A nanobody against a lactoylglutathione lyase-related lyase

The target is a lactoylglutathione lyase-related lyase from Archaeoglobales.

Target sequence: MGREVEKIDHVVVAVKDAEKAMRFFSELLGIEFDEIGEERNWKFKSYMSPEGLELLVPTSEDSETAKFIEKRGEGLFALSFKVSDAEKIAKKAEEMGIRIIGKIEREGFKEIFLHPKDCFGIQILLTEYKDYHGCTVALAMERKEDKYI

Starting nanobody, numbered sequentially rather than by an antibody scheme: EVQLLESGGGLVQPGGSLRLSCAASGRGASTYSLGWFRQAPGKGREFVATIRPFTGTTYYGDSVKGRFTISRDNSKNTAYLQMNSLRAEDTAVYYCAAVRVFNRGGKVVIRPGYWGQGTQVTVSS

The predicted pose of the binder on its target:
């Protein structure tokens, strides 16, 4: 029997100020973040720790991230599950009556967003990747400039 | 973008000491670990040391442990590398770097993001 879900991949926190948040988590937990970059369609900038904490900061007031902060304040925005086939699970979700908010797709990476009102108040991300490429916890990917110690 | 302003370096006798400085500025600079790599003639860049922001956790390359000490003044966003008991093999161009430090599978990974211009350290009698 194959596994459709491998693990909880990462937790997403929406914040107003990435530097302040990174300082807070570094001081409290001793973790560091790599800058993933800007997602222009969904209008946020992302920072990710290999431990599975992602920070999203809105780049526009009309983004879903900004609307979340305006309505709920800074806080837990989404929960990601690493999956083997995000499209297959998304199709099953639609058959169950769960709305798909949207997706992000890049080389070697796909993430499909489920609507929180249909998921016990949780925005579920179906996150699919094969190796370290992309913006996930696997972003501690091997690069030639990396040094292991 | 992070900018790194380096100072220090020079010529020193074996057994001597030098202190390097690296001041980081620019957007996001305060969240980077600061440190040094070095490059001897004909060799690749070797990790020397880094110090995390806020917590001050330090990491050293094997070849410099016990001889080099890295420190940081967070109010100035400046790192210092105290190099003691210098040897001929420490001769290199030392590059300040703003880096990220990751823990992955029980290993520590150092990922450079920004580089200074480098300064020459020469250990010669």
């Amino acid at each position: 029997m194959g596994r459709e879900v491998e693990k909880i991949d990462h937790v997403v926190v929406a914040v107003k100020d990435a530097e302040k948040a990174m300082r807070f988590f570094s001081e409290l937990l001793g973790i560091e973040f790599d800058e993933i970059g800007e997602e222009r369609n969904w209008k946020f900038k992302s920072y990710m720790s290999p431990e599975g904490l992602e920070l999203l900061v809105p780049t526009s007031e009309d983004s879903e991230t900004a609307k979340f902060i305006e309505k709920r304040g800074e806080g837990l925005f989404a929960l990601s599950f690493k999956v083997s086939d995000a499209e297959k699970i998304a199709k099953k979700a639609e058959e169950m009556g769960i709305r798909i908010i949207g997706k992000i797709e890049r080389e070697g990476f796909k993430e499909i967003f489920l609507h929180p009102k249909d998921c016990f108040g949780i925005q579920i991300l179906l996150t699919e990747y094969k190796d370290y490429h992309g913006c996930t916890v696997a972003l501690a990917m091997e690069r030639k400039e990396d040094k292991y110690i | 973008e992070v900018q790194l302003l380096e100072s220090g370096g020079g010529l020193v006798q074996p057994g001597g000491s030098l202190r390097l400085s690296c001041a980081a500025s620019g957007r996001g600079a305060s969240t980077y670990s600061l440190g040094w790599f070095r490059q001897a003639p004909g060799k690749g860049r070797e990790f020397v040391a880094t110090i995390r922001p806020f917590t001050g956790t330090t990491y050293y390359g094997d070849s410099v442990k016990g001889r080099f000490t890295i420190s940081r003044d967070n109010s100035k966003n400046t790192a210092y590398l105290q190099m003691n008991s210098l040897r001929a093999e420490d001769t290199a161009v030392y590059y300040c770097a703003a880096v990220r430090v990751f823990n992955r599978g029980g290993k520590v990974v150092i990922r450079p993001g920004y580089w200074g211009q480098g300064t020459q350290v020469t250990v010669s009698s």

Every structure and outcome here is a computed prediction, not a laboratory measurement.

The first variant puts alanine in place of the binder's Arg52, a CDR2 residue that forms a salt bridge with target Glu32 and a hydrogen bond to the backbone of target Gly30. Computationally, it binds less favorably than the starting nanobody, which remains the working design. No reliable pose emerges, probably because a methyl group can supply neither interaction.

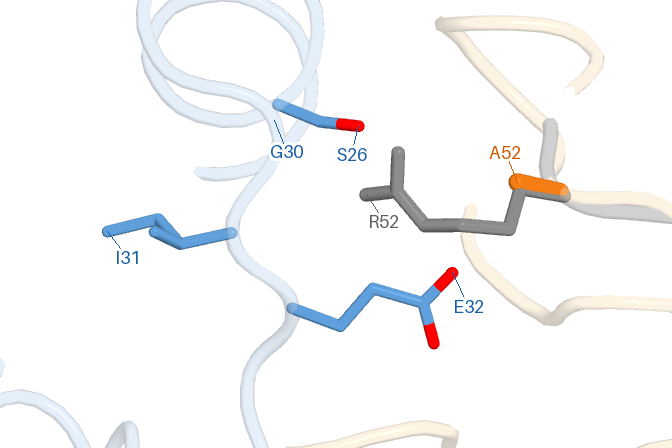
Alanine (orange) in place of Arg52 (gray), overlaid on the earlier pose, with target Ser26, Gly30 and Glu32 (blue). The close-ups each come from a single predicted structure, whose polar contacts are dashed; the text counts only contacts that most of the models share.

In CDR3, histidine in place of Phe102 comes with leucine in place of Val109. The phenylalanine lies against target Asp34 and Pro50, the valine against target Asp146 and Tyr148. There is reason to expect that the pair strengthens binding, and both enter the working design. His102 hydrogen-bonds to target Asp34 and meets Glu32 and Pro50, while Leu109 keeps the valine's partners. Binder Arg104 gains contact with target Pro50 but loses its hydrogen bond to Tyr148. A polar ring may suit these acidic surroundings, although neither mutation can be credited alone.

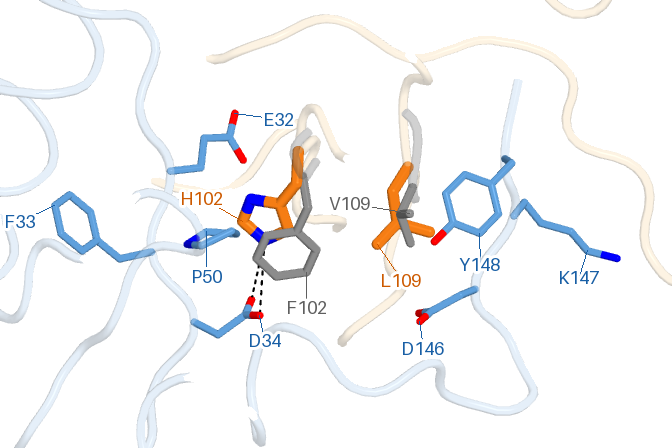
Histidine in place of Phe102 and leucine in place of Val109, with target Glu32, Asp34, Pro50, Asp146 and Tyr148.

Next comes histidine in place of Val101, whose backbone in CDR3 hydrogen-bonds to target Glu32. One would expect this variant to bind more weakly than the working design, and it is set aside. The binder shifts, leaving His101 only grazing target Asp34 and Ile149. Binder Ser33 and Arg52 lose their hydrogen bonds to target Glu32 and Gly30, although Arg52 finds target Asp34 and binder Thr55 reaches Glu32. The larger ring may not fit the original arrangement.

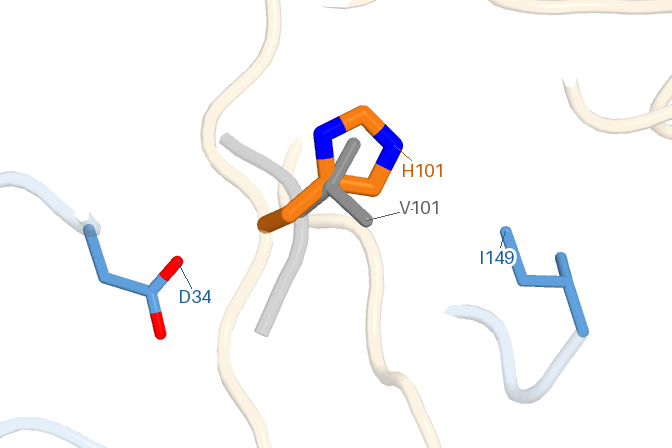
Histidine in place of Val101, with the old binder overlaid on the new pose, beside target Asp34 and Ile149.

Another variant has serine in place of both Thr31 and Arg104. The CDR1 threonine rests on target Glu19 and Met22, while the CDR3 arginine contacts target Pro50 and hydrogen-bonds to the Ala140 backbone. These mutations are predicted to leave the nanobody far less able to bind, and neither is kept. The complex cannot be modelled with confidence. Shortening either side chain could be responsible.

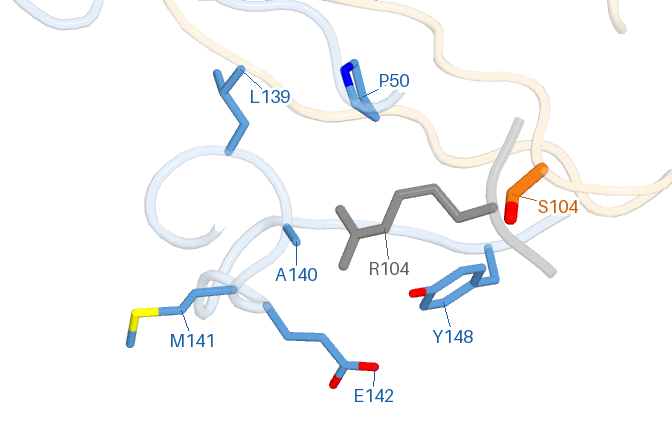
Serine in place of Arg104, overlaid on the earlier pose, with target Pro50, Ala140 and Tyr148.

Arginine in place of His102 alters the CDR3 residue that touches target Glu32 and Pro50 and hydrogen-bonds to Asp34. In the prediction it seems to diminish affinity greatly, so histidine stays. No dependable pose is found despite the complementary charge. Since phenylalanine and histidine are both accommodated, the site may prefer a ring to a long, flexible cation.

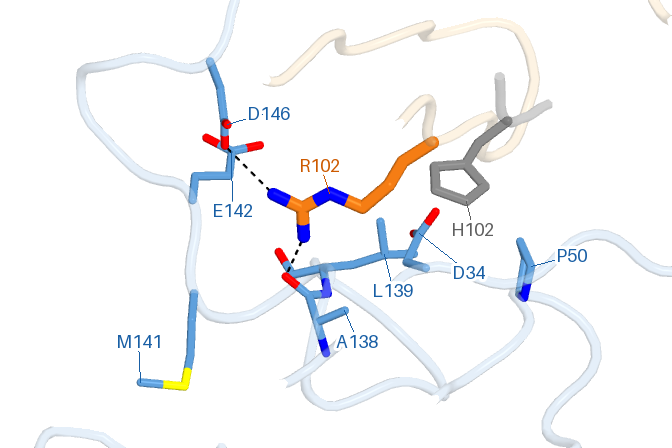
Arginine in place of His102, with target Asp34, Pro50, Leu139 and Asp146.

Isoleucine in place of Arg111 changes a CDR3 residue that forms salt bridges with target Asp34 and Asp146, hydrogen-bonds to the Leu139 and Met141 backbones, and lies against the like-charged Arg143. Introduced into the working design, it produces a predicted loss in binding and is dropped. The binder's placement becomes uncertain. Arginine's polar network apparently outweighs any repulsion from target Arg143.

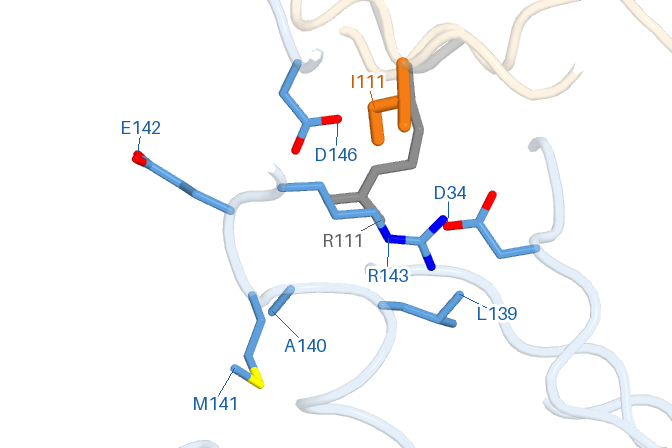
Isoleucine in place of Arg111, overlaid on the earlier pose, with target Asp34, Leu139, Met141 and Asp146.

Isoleucine in place of Thr55 is then paired with phenylalanine in place of Arg111. The CDR2 threonine only brushes target Ser26 and Glu27, whereas the arginine links target Asp34 and Asp146. Computationally, this binder compares unfavorably with the working design, which stands. In a shifted pose, Ile55 meets target Ser26, Gly30 and Glu32, but Phe111 scarcely reaches target Glu142, Glu145 and Asp146. Binder Tyr32 gains a hydrogen bond to target Glu35 as binder Ser33 loses its own to target Glu32. The missing salt bridges are a plausible cause, though Ile55 may contribute.

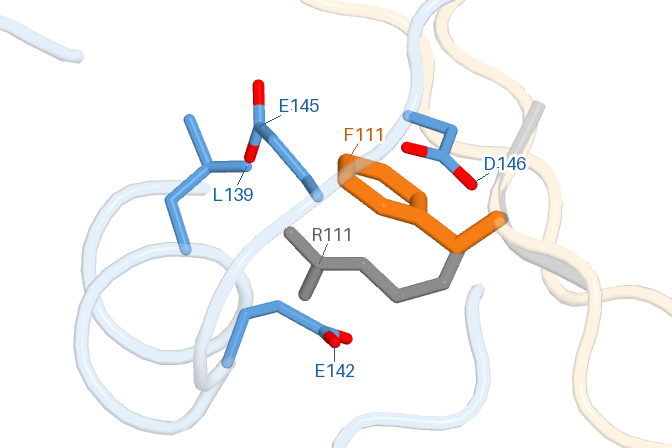
Phenylalanine in place of Arg111, with the old binder overlaid on the new pose, beside target Glu142, Glu145 and Asp146.

Glycine in place of Arg52 revisits the CDR2 contact with target Gly30 and Glu32. There is reason to expect much weaker binding, and arginine is retained. No convincing pose results. Like alanine, glycine gives up the salt bridge, and it may also loosen the loop.

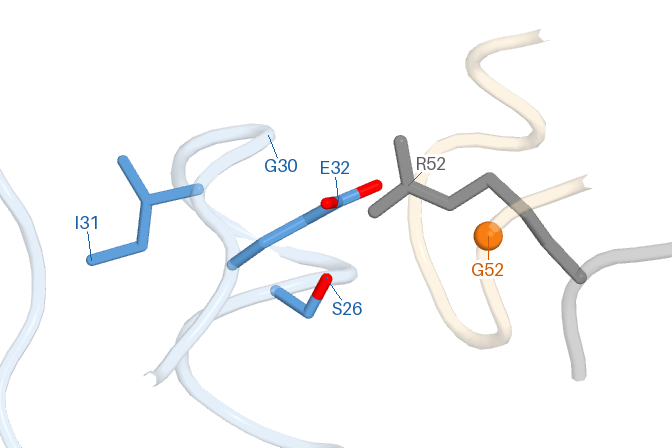
Glycine in place of Arg52, with target Ser26, Gly30 and Glu32.

The next variant combines arginine in place of Phe54 with alanine in place of Pro112. The CDR2 ring lies along a target helix at Arg23, Ser26 and Glu27, and the CDR3 proline touches target Glu145. One would expect it to bind far more weakly, and both mutations are discarded. Its geometry is unresolved. Repulsion from target Arg23 or the loss of proline's rigidity could each be at work.

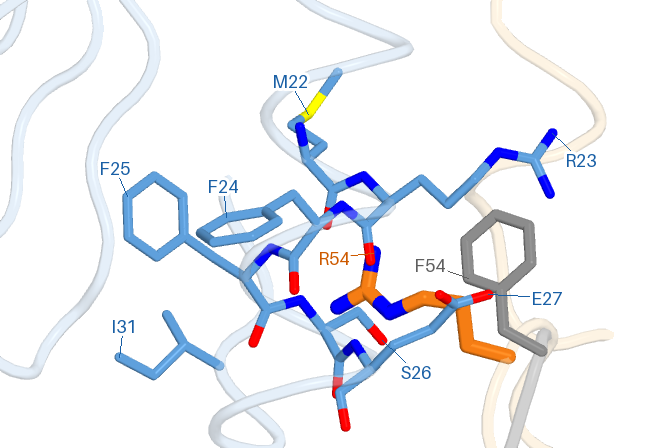
Arginine in place of Phe54, overlaid on the earlier pose, with target Arg23, Ser26 and Glu27.

Aspartate in place of Phe54 changes that same helix contact alone. The variant is predicted to be about as able to bind as the working design, which keeps phenylalanine. Asp54 still touches target Arg23, Ser26 and Glu27 and adds a hydrogen bond to Ser26. On this polar surface, hydrogen bonding can apparently make up for an aromatic ring.

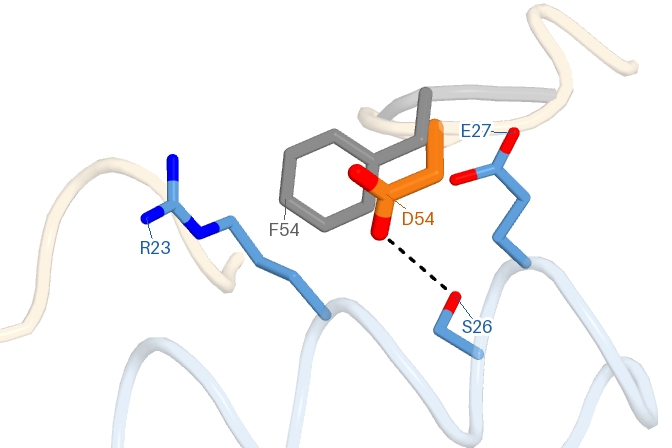
Aspartate in place of Phe54, with target Arg23, Ser26 and Glu27.

Valine in place of Arg111 returns to the binder's link with target Asp34, Asp146 and the nearby backbone. It seems to diminish computed affinity and is not adopted. No pose can be trusted. Like isoleucine and phenylalanine, valine lacks charge and side-chain hydrogen-bond donors, which suggests that hydrophobic bulk cannot stand in for them.

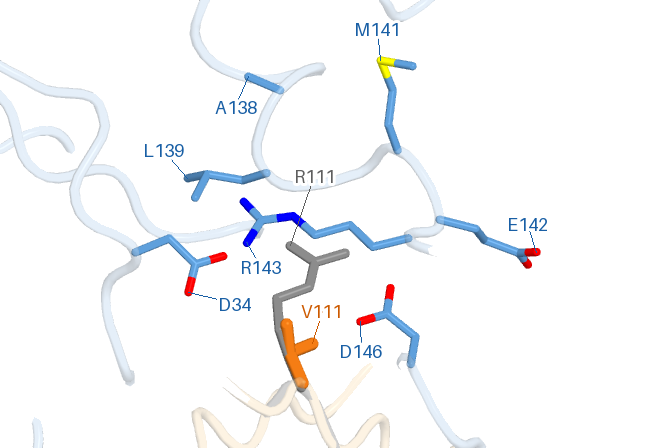
Valine in place of Arg111, overlaid on the earlier pose, with target Asp34, Leu139, Met141 and Asp146.

Aspartate in place of Ser33, in CDR1, accompanies tyrosine in place of Arg52. Both original residues engage target Glu32, by hydrogen bond and salt bridge respectively. Introduced into the working design, the pair produces a large predicted loss in binding and is rejected. The binder has no well-defined placement. Removing a positive charge while adding a negative one beside a glutamate probably turns attraction into repulsion.

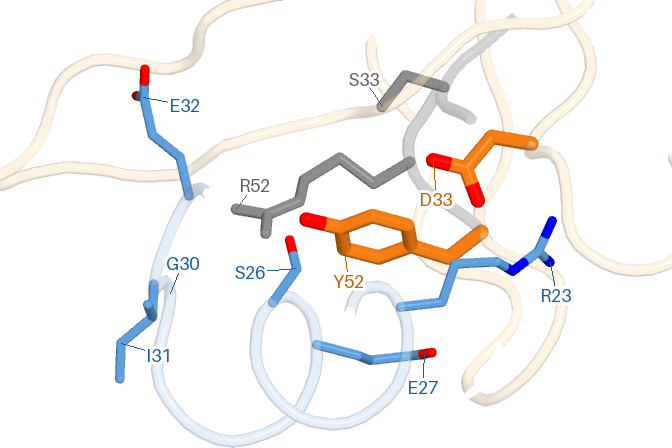
Aspartate in place of Ser33 and tyrosine in place of Arg52, with target Ser26, Gly30 and Glu32.

Phenylalanine in place of Tyr59 takes the hydroxyl off a CDR2 ring resting on target Ile149. Computationally, this binder compares favorably with the working design and succeeds it. Phe59 rests on the same isoleucine, so the contacts do not explain the gain. A less polar ring may simply suit an aliphatic neighbor.

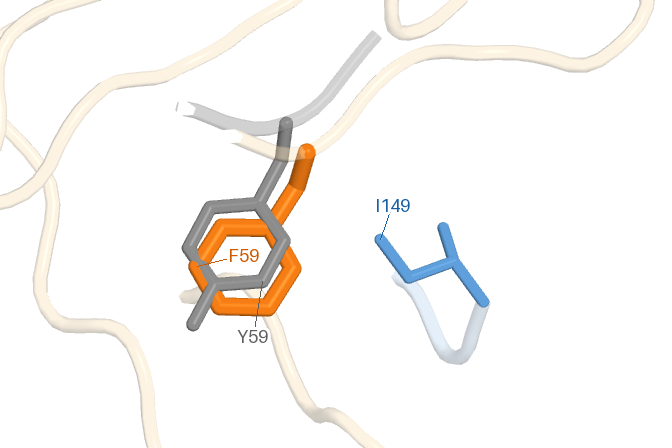
Phenylalanine in place of Tyr59, with target Ile149.

In CDR3, serine in place of Arg104 is combined with tyrosine in place of Leu109. The arginine now only skims target Pro50, His133, Met141, Glu142 and Tyr148, while the leucine lies against target Asp146 and Tyr148. There is reason to expect far weaker binding, and the working design is unchanged. No credible pose appears. Both variants containing Ser104 fare very poorly, hinting that the arginine matters despite its light contacts here, but neither isolates it, and tyrosine may be too bulky.

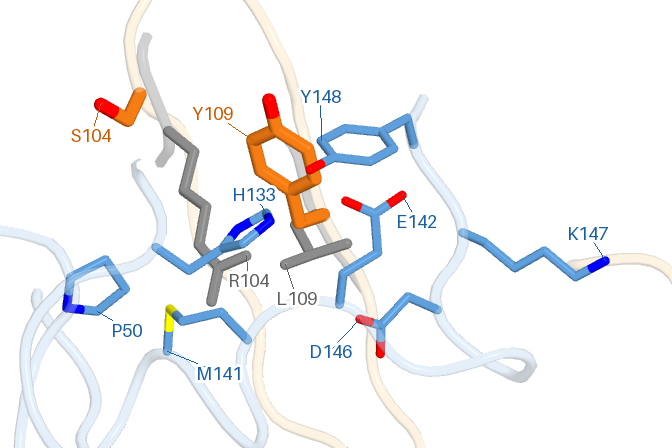
Serine in place of Arg104 and tyrosine in place of Leu109, overlaid on the earlier pose, with target Pro50, Glu142, Asp146 and Tyr148.

Asparagine in place of Gly28 adds a side chain where CDR1 hardly reaches target Glu19. One would expect this variant to bind much more tightly, and it becomes the working design. Asn28 settles against target Glu19 and Met22, and its backbone hydrogen-bonds to Glu19. The likely benefit is a broader hold on the target helix.

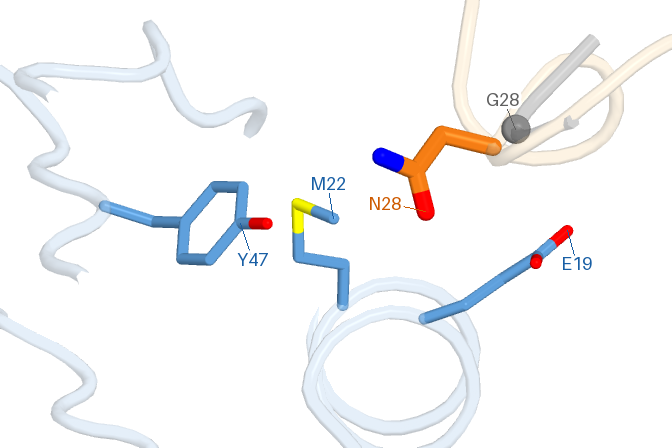
Asparagine in place of Gly28, with target Glu19, Met22 and Tyr47.

Arginine in place of Thr55 lengthens a CDR2 residue in glancing contact with target Ser26, Glu27 and Gly30. The mutation is predicted to leave the nanobody much less able to bind, so threonine remains. With no reliable pose, the cause is uncertain, but crowding or repulsion from binder Arg52 is possible.

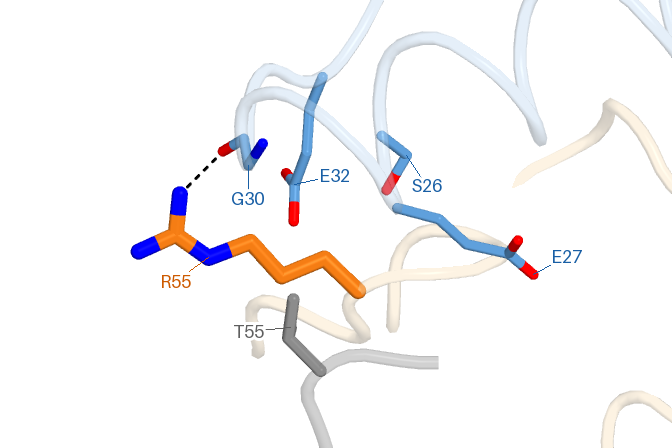
Arginine in place of Thr55, with target Ser26, Glu27, Gly30 and Glu32.

Isoleucine in place of Val108 enlarges a CDR3 residue that touches target Ile149 and pairs with it backbone to backbone. It seems to leave predicted affinity essentially intact, and valine is kept. Ile108 preserves these interactions, though binder Arg104 loses a hydrogen bond to the backbone of target Leu139. Main-chain pairing probably accommodates either beta-branched residue.

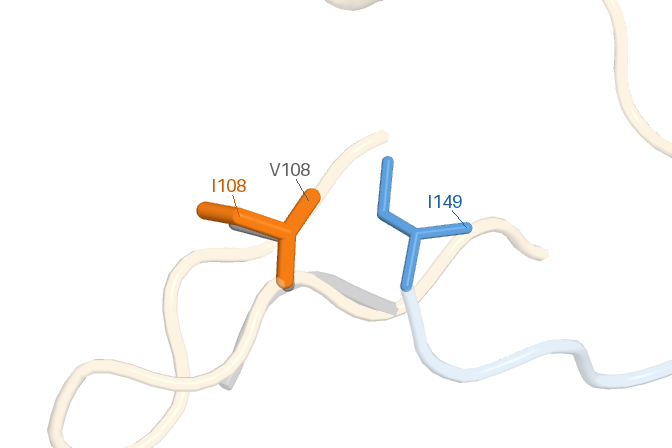
Isoleucine in place of Val108, with target Ile149.

The best design overall carries Asn28, Phe59, His102 and Leu109. It is predicted to bind far better than the starting nanobody, and its interface is modelled with confidence.

Final sequence: EVQLLESGGGLVQPGGSLRLSCAASGRNASTYSLGWFRQAPGKGREFVATIRPFTGTTFYGDSVKGRFTISRDNSKNTAYLQMNSLRAEDTAVYYCAAVRVHNRGGKVLIRPGYWGQGTQVTVSS

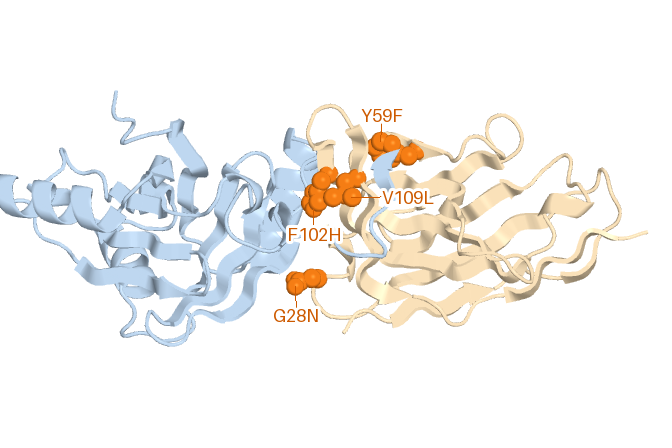
The final complex, with the target pale blue, the binder pale orange and the side chains that differ from the start as orange spheres.

Against this target, the predictions favor well-placed cations and hydrogen-bond donors facing the acidic residues. Binder Arg52, supported by Ser33, holds target Glu32, and binder Arg111 joins target Asp34 and Asp146. Histidine suits binder position 102, alongside leucine at 109, and Arg104 is prudent to keep, although it is never changed alone. Binder positions 108 and 110 pair with the backbone of the target's terminal strand, with valine or isoleucine serving at 108, while a nonpolar ring at 59 covers target Ile149. Along the target helix, the predictions strongly favor asparagine over glycine at binder position 28 and accept phenylalanine or aspartate at 54.

They disfavor shortening the binder's Arg52, making position 111 hydrophobic, placing histidine at 101, and combining aspartate at 33 with tyrosine at 52. Positive charge alone is not enough: arginine at binder position 55 or 102 is predicted to weaken binding greatly, even with acidic target residues nearby.